User: The target is a Peptidase S24/S26A/S26B/S26C domain-containing protein from Spirochaetota, possibly just one domain of it: MEKETGFPSPAQGYEAKGIDLNELLIKNPAAMYFMEMASREMLMKGVFPESLLLVDRSRPPRPGALVVIRHCGEFLCREMRLRDRSVVFTNGEDEIVPEPDTEVFGTVSAVIRRL

The starting design is a 66-residue minibinder: NEEALEEALKEMTEEELEAFIEFLEEQPEAVEKSPELSDEMKERIQDILYSIIWYALMELIKKKKQ

Predicted structure:
Amino acid sequence: MEKETGFPSPAQGYEAKGIDLNELLIKNPAAMYFMEMASREMLMKGVFPESLLLVDRSRPPRPGALVVIRHCGEFLCREMRLRDRSVVFTNGEDEIVPEPDTEVFGTVSAVIRRL
Amino acid sequence: NEEALEEALKEMTEEELEAFIEFLEEQPEAVEKSPELSDEMKERIQDILYSIIWYALMELIKKKKQ
Repeated sequence: MEKETGFPSPAQGYEAKGIDLNELLIKNPAAMYFMEMASREMLMKGVFPESLLLVDRSRPPRPGALVVIRHCGEFLCREMRLRDRSVVFTNGEDEIVPEPDTEVFGTVSAVIRRL
Repeated sequence: NEEALEEALKEMTEEELEAFIEFLEEQPEAVEKSPELSDEMKERIQDILYSIIWYALMELIKKKKQ
């Protein structure tokens, strides 16, 4: 049907197959983890407390990606940036410089927040 | 193989690692611009490149703190 100003109504007269969110969002289930965002530290990046993070441990971190790192004994959600043979993890206000024991737990592939 | 990669990186000097990282940092864009690769292949190759870059950066950090 029409797409000019919105999205299709569910009542348009035929039943579509249900959307399988696992197929849509999870490409490698054995490597996927759900983590709840408890902190306000990523508000500047639009990640609110109580958001559910889908974390893919099979993907390497990339510049611009949101990642979950383990840094100084804590799990943190940050954006990865590469610059001139160095890497930092930022929340939009501060930058974390990794230590030798800093680990990337995984890449955030989706953020889910119930309204 | 991550263990083999990490061991190879440990054998490199700090100067060799810096040159290696500098070379690698140019490769993801070159892959993205390739007209011969499918989008799927570009993504796979870039994942490998960024994995290597990450391990090399971490080894460089370790060497600089010793």

How does it sit?

Reply: Every structure and binding outcome here is computed rather than measured. The binder lays its third helix across target loops and strands. Its Glu43 and Asp47 form salt bridges at the target's Arg59/Arg62 loop, while Tyr50 and Trp54 cover neighboring, largely nonpolar surface. The helix's far end rests on target Pro100, and the second helix touches target Arg85.

User: What does replacing binder Met58 to Trp do?

Reply: Predicted binding is greatly reduced. Met58 rests against target Pro100, but with Trp no reliable complex emerges. The rigid indole may be too bulky where a flexible chain fits.

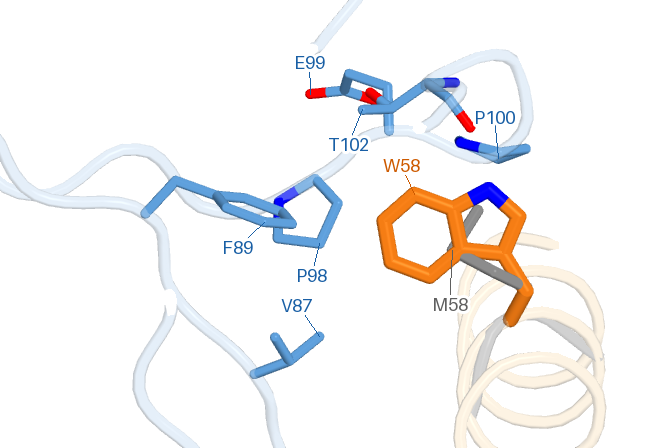
Met58 to Trp is overlaid on the earlier pose near target Pro98, Glu99 and Pro100, with the old side chain gray, the new orange and target residues blue. These views use one predicted model apiece and draw its polar contacts as dashes; the description keeps to bonds found in a majority of the models.

User: What about Glu43 to Val with Asp47 to Glu?

Reply: This variant badly underperforms in silico. The original acids pair with target Arg59, and Asp47 also with Arg62; the variant has no dependable placement. Removing one charge and lengthening the other side chain could each disturb that pairing.

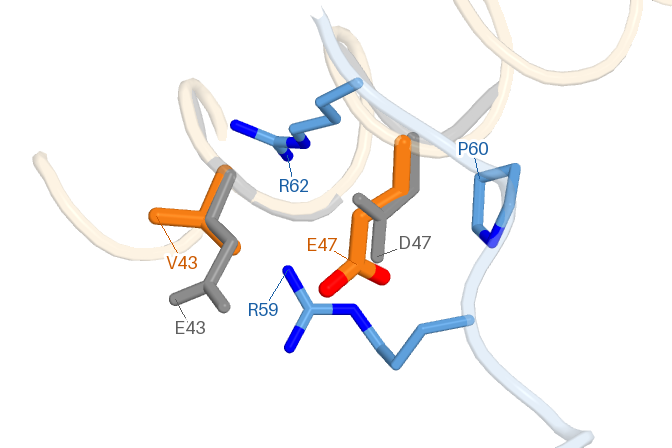
Glu43 to Val and Asp47 to Glu are overlaid on the earlier pose beside target Arg59, Pro60 and Arg62.

User: And Glu43 to Ser with Leu60 to Phe?

Reply: The pair is predicted to be deleterious, and its docking is uncertain. Ser cannot reproduce the salt bridge to target Arg59, while Phe adds bulk where Leu60 only grazes target Arg85. Either could be responsible.

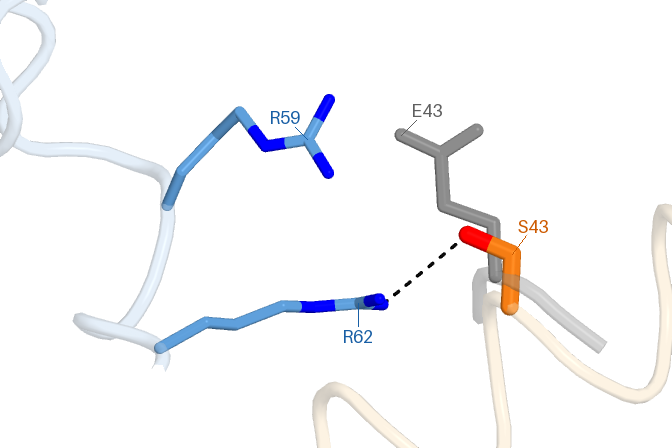
Glu43 to Ser is shown with target Arg59 and Arg62.

User: How does Glu43 to Asp fare?

Reply: It outperforms the starting design in silico and becomes the baseline. Asp43 keeps the salt bridge to target Arg59 and the backbone hydrogen bond to Arg62, and adds a salt bridge to Arg62. The shorter chain seems to position its charge for both arginines.

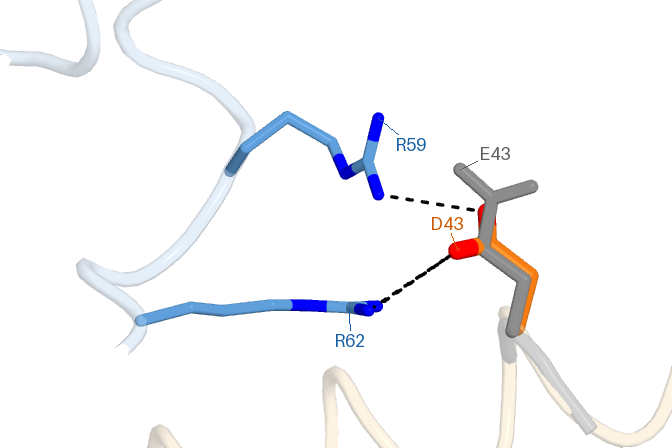
Glu43 to Asp is shown with target Arg59 and Arg62.

User: What happens with Glu25 to Leu and Leu57 to Tyr?

Reply: Together they are computed to be favorable, and both carry forward. Leu25 gives up a hydrogen bond to the backbone of target Arg85 and only brushes Leu82, but removes a negative charge near target Asp84. Tyr57 retains contact with target Ser86 and Val87, leaves Arg85, and hydrogen-bonds to the Val87 backbone. Less repulsion, the new bond, or both may outweigh the lost contacts, which include binder Ile21 with Arg85 and Ile61 with Pro98.

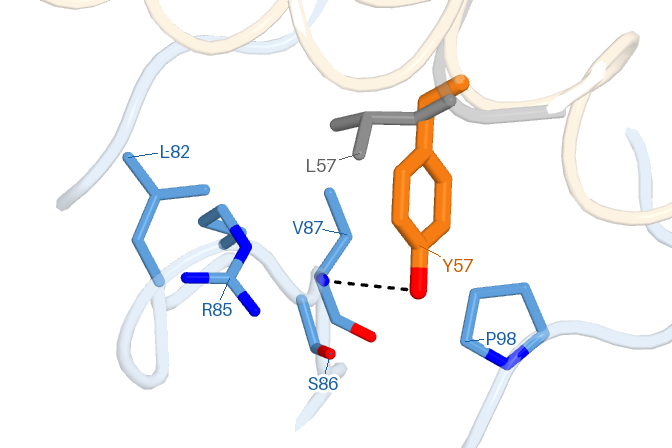
Leu57 to Tyr is shown with target Arg85, Ser86 and Val87.

User: And Ser51 to Pro with Tyr57 to Leu?

Reply: The combination is predicted to be highly damaging. Pro51 still touches target Pro60, but Leu57 lacks the hydrogen bond to Val87. Binder Asp43 and Asp47 both lose their bridges to Arg59, and Trp54 trades Pro61 for Pro98. Proline may distort the helix, though the two effects cannot be separated.

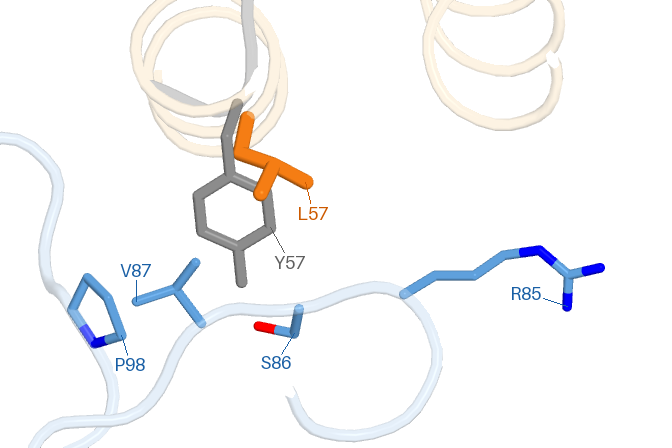
Tyr57 to Leu is shown with target Ser86 and Val87.

User: What does Ile61 to Val do?

Reply: Predicted binding is improved, so Val61 joins the baseline. Both side chains lie against target Glu99 and Pro100. The smaller one may fit more comfortably, but the contacts do not explain the gain.

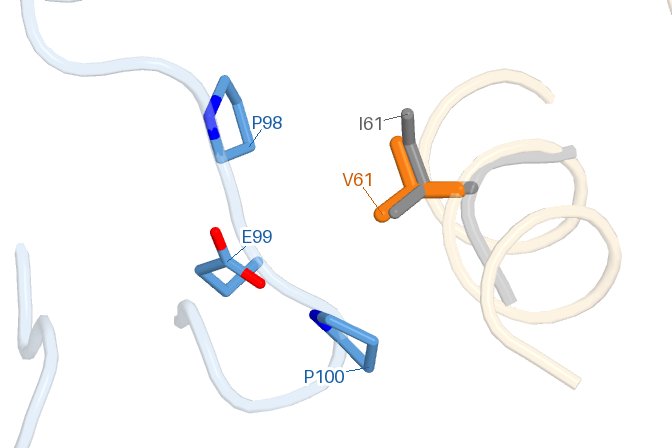
Ile61 to Val is shown with target Pro98, Glu99 and Pro100.

User: How about Ser51 to Gly?

Reply: It is predicted to be neutral, and the baseline keeps Ser. Contact with target Pro60 fades at this position and disappears for binder Tyr50, suggesting that the serine side chain contributes little.

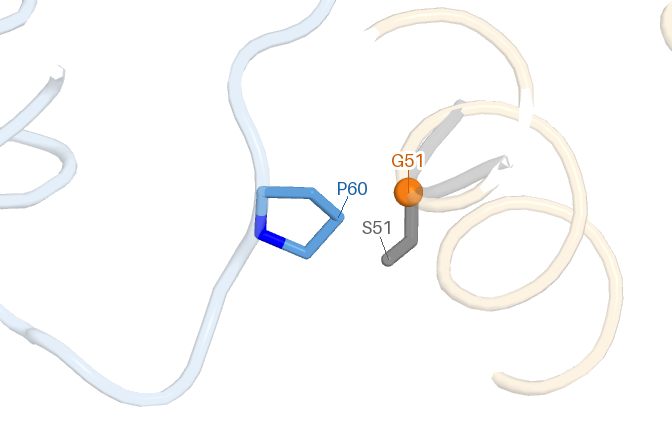
Ser51 to Gly is shown with target Pro60.

User: And Glu26 to Gly with Asp43 to Glu?

Reply: This variant is computed to be unfavorable. Position 26 has no lasting target contact either way. Glu43 keeps both arginine bridges, and binder Asp47 gains packing against Arg59, so the contacts offer no explanation. Glycine may weaken the second helix, and the earlier single replacement favors Asp at 43.

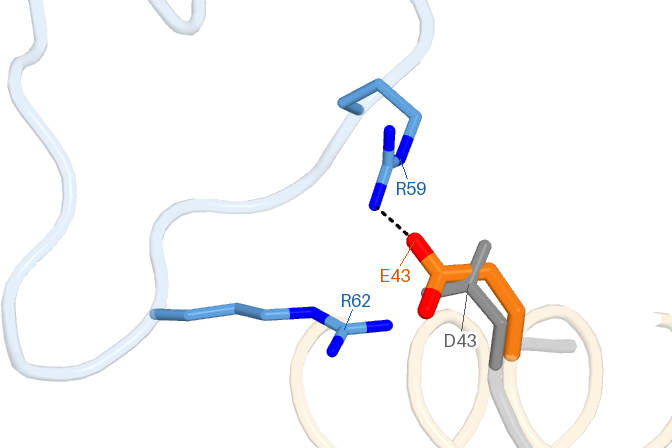
Asp43 to Glu is shown with target Arg59 and Arg62.

User: What about Gln46 to His with Lys62 to Met?

Reply: The pair underperforms the baseline in silico. His46 skims target Arg62 just as Gln does, and Met62 takes over the lysine's contact with Pro100. Binder Trp54 even gains Pro98, leaving the decline unexplained.

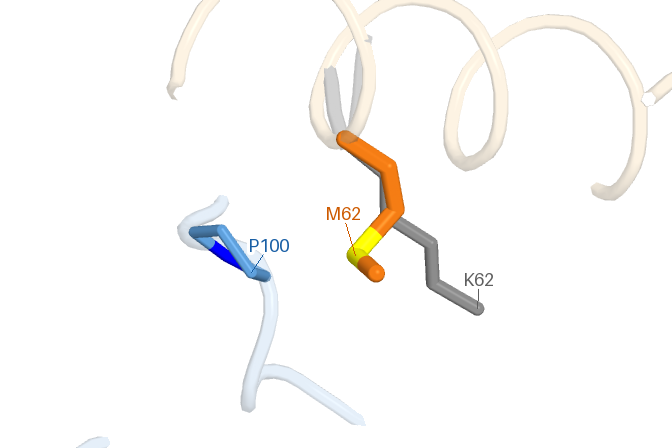
Lys62 to Met is shown with target Pro100.

User: How do Trp54 to Arg and Val61 to Ile fare?

Reply: Predicted binding is sharply reduced, with no trustworthy pose. In the baseline, Trp54 covers target Pro61, Phe89 and Val104, while Val61 meets Glu99 and Pro100. Earlier designs dock with Ile61, so the likelier cause is putting a charge into the hydrophobic patch that holds the indole.

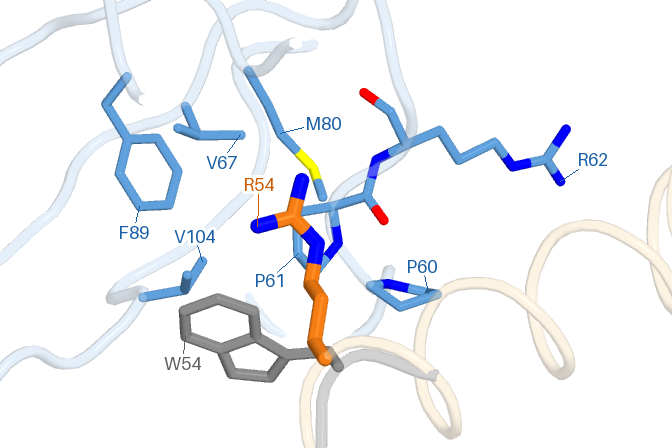
Trp54 to Arg is overlaid on the earlier pose among target Pro61, Met80, Phe89 and Val104.

User: And Gln46 to Val?

Reply: It is predicted to be tolerated, with no real change, so Gln stays. Val packs against target Arg62, which Gln only skims. This position apparently does not need a polar side chain.

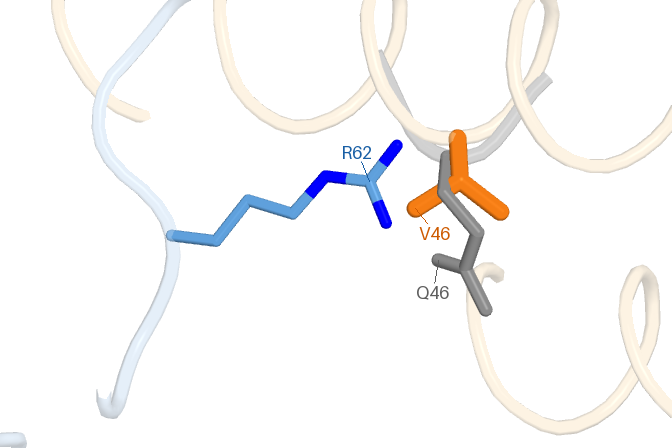
Gln46 to Val is shown with target Arg62.

User: What does Tyr50 to Lys do?

Reply: It is computed to be very unfavorable. Tyr50 lies across target Pro60, Arg62 and Pro63, whereas the Lys variant has no convincing placement. A flat ring suits proline and arginine surfaces; lysine loses that shape and probably brings repulsion from Arg62.

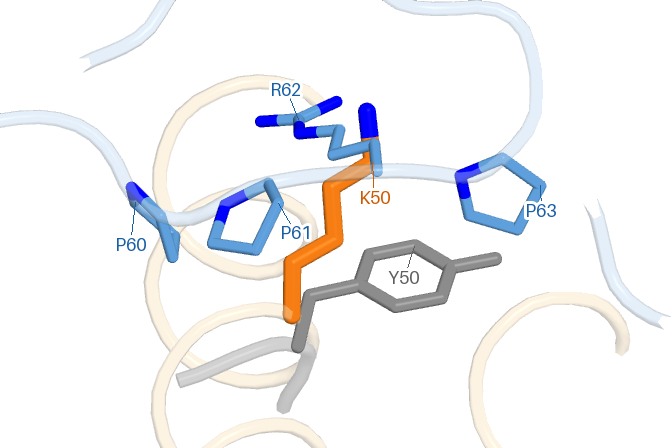
Tyr50 to Lys is overlaid on the earlier pose beside target Pro60, Arg62 and Pro63.

User: What about Val61 to Gln with Lys62 to Trp?

Reply: This pair is predicted to be strongly deleterious. Both original residues touch target Pro100, and Val61 also touches Glu99, but the variant's pose is unreliable. Added polarity at 61 or bulk at 62 could spoil the fit.

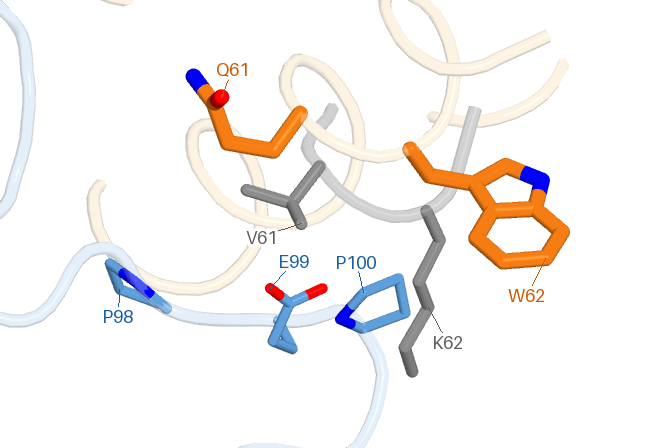
Val61 to Gln and Lys62 to Trp are shown with target Pro98, Glu99 and Pro100.

User: And Asp47 to Phe?

Reply: It underperforms by a wide margin in silico. Asp47 bridges target Arg59 and Arg62 and rests on Pro60; with Phe, no credible complex is found. A large, uncharged ring seems a poor substitute for a compact acid here.

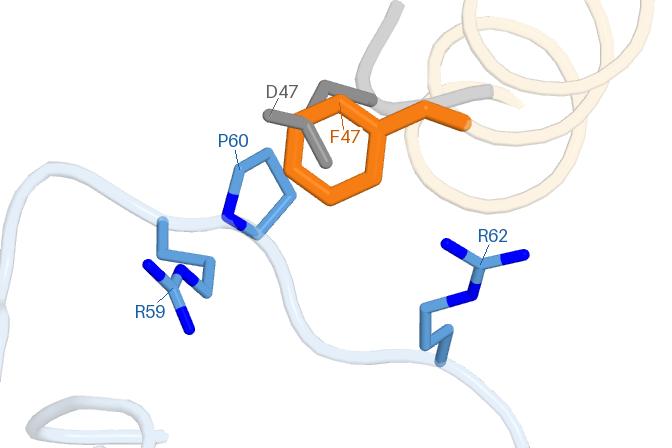
Asp47 to Phe is shown with target Arg59, Pro60 and Arg62.

User: How do Glu22 to Val and Ile53 to Phe fare?

Reply: They are predicted to be advantageous and enter the baseline. Val22 still touches target Arg85, though without the glutamate's salt bridge. Phe53 reaches target Leu82 and Val87, where Ile makes no consistent contact. Binder Trp54 also gains Val87 and Pro98, and Gln46 hydrogen-bonds to Arg62. Broader hydrophobic packing is a plausible reason, but neither replacement is isolated.

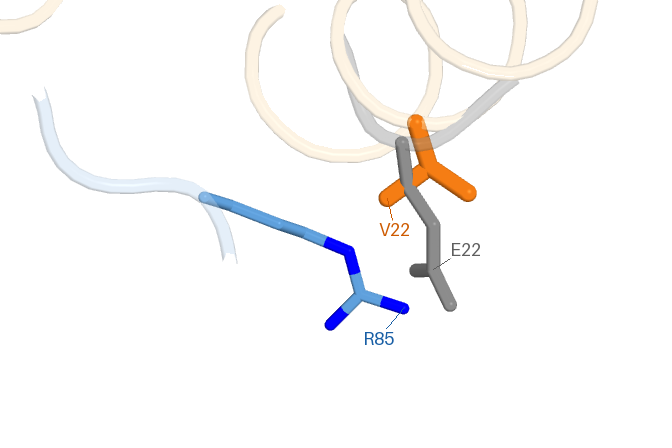
Glu22 to Val is shown with target Arg85.

User: Which design is best overall?

Reply: It combines Glu22 to Val, Glu25 to Leu, Glu43 to Asp, Ile53 to Phe, Leu57 to Tyr and Ile61 to Val. It far outperforms the starting design in silico, with a confidently modelled interface.

Its sequence is: NEEALEEALKEMTEEELEAFIVFLLEQPEAVEKSPELSDEMKDRIQDILYSIFWYAYMELVKKKKQ

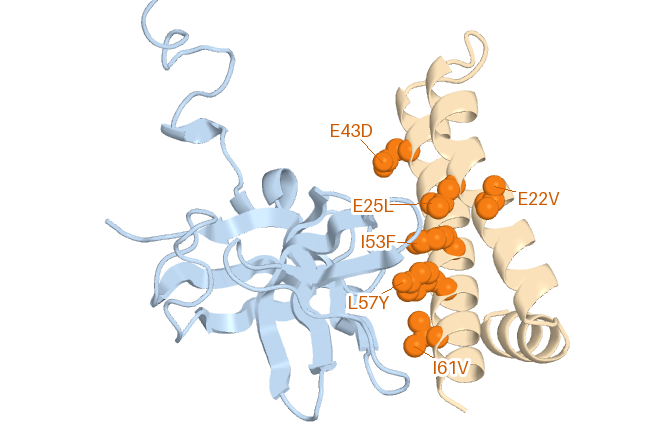
The final complex shows the target in pale blue, the binder in pale orange and side chains that differ from the start as orange spheres.

User: What does this target want from a binder?

Reply: The predictions favor short acids at binder positions 43 and 47, facing target Arg59 and Arg62. They also favor an aromatic center: Tyr50 on the proline-rich loop and Trp54 against Pro61, Val87, Phe89, Pro98 and Val104. Phe53 on Leu82 and Val87, Tyr57 bonding to the Val87 backbone, and nonpolar residues at 22 and 25 belong to the best design, though each is supported only as part of a pair.

Near target Pro100, the models prefer flexible Met58 and small Val61, with Lys62 retained and Lys65 pairing with Glu99. Position 46 accepts Val and position 51 accepts Gly. The predictions argue against losing the acids, placing positive charges at 50 or 54, crowding Pro100 with tryptophan and, less certainly, putting proline inside the binding helix.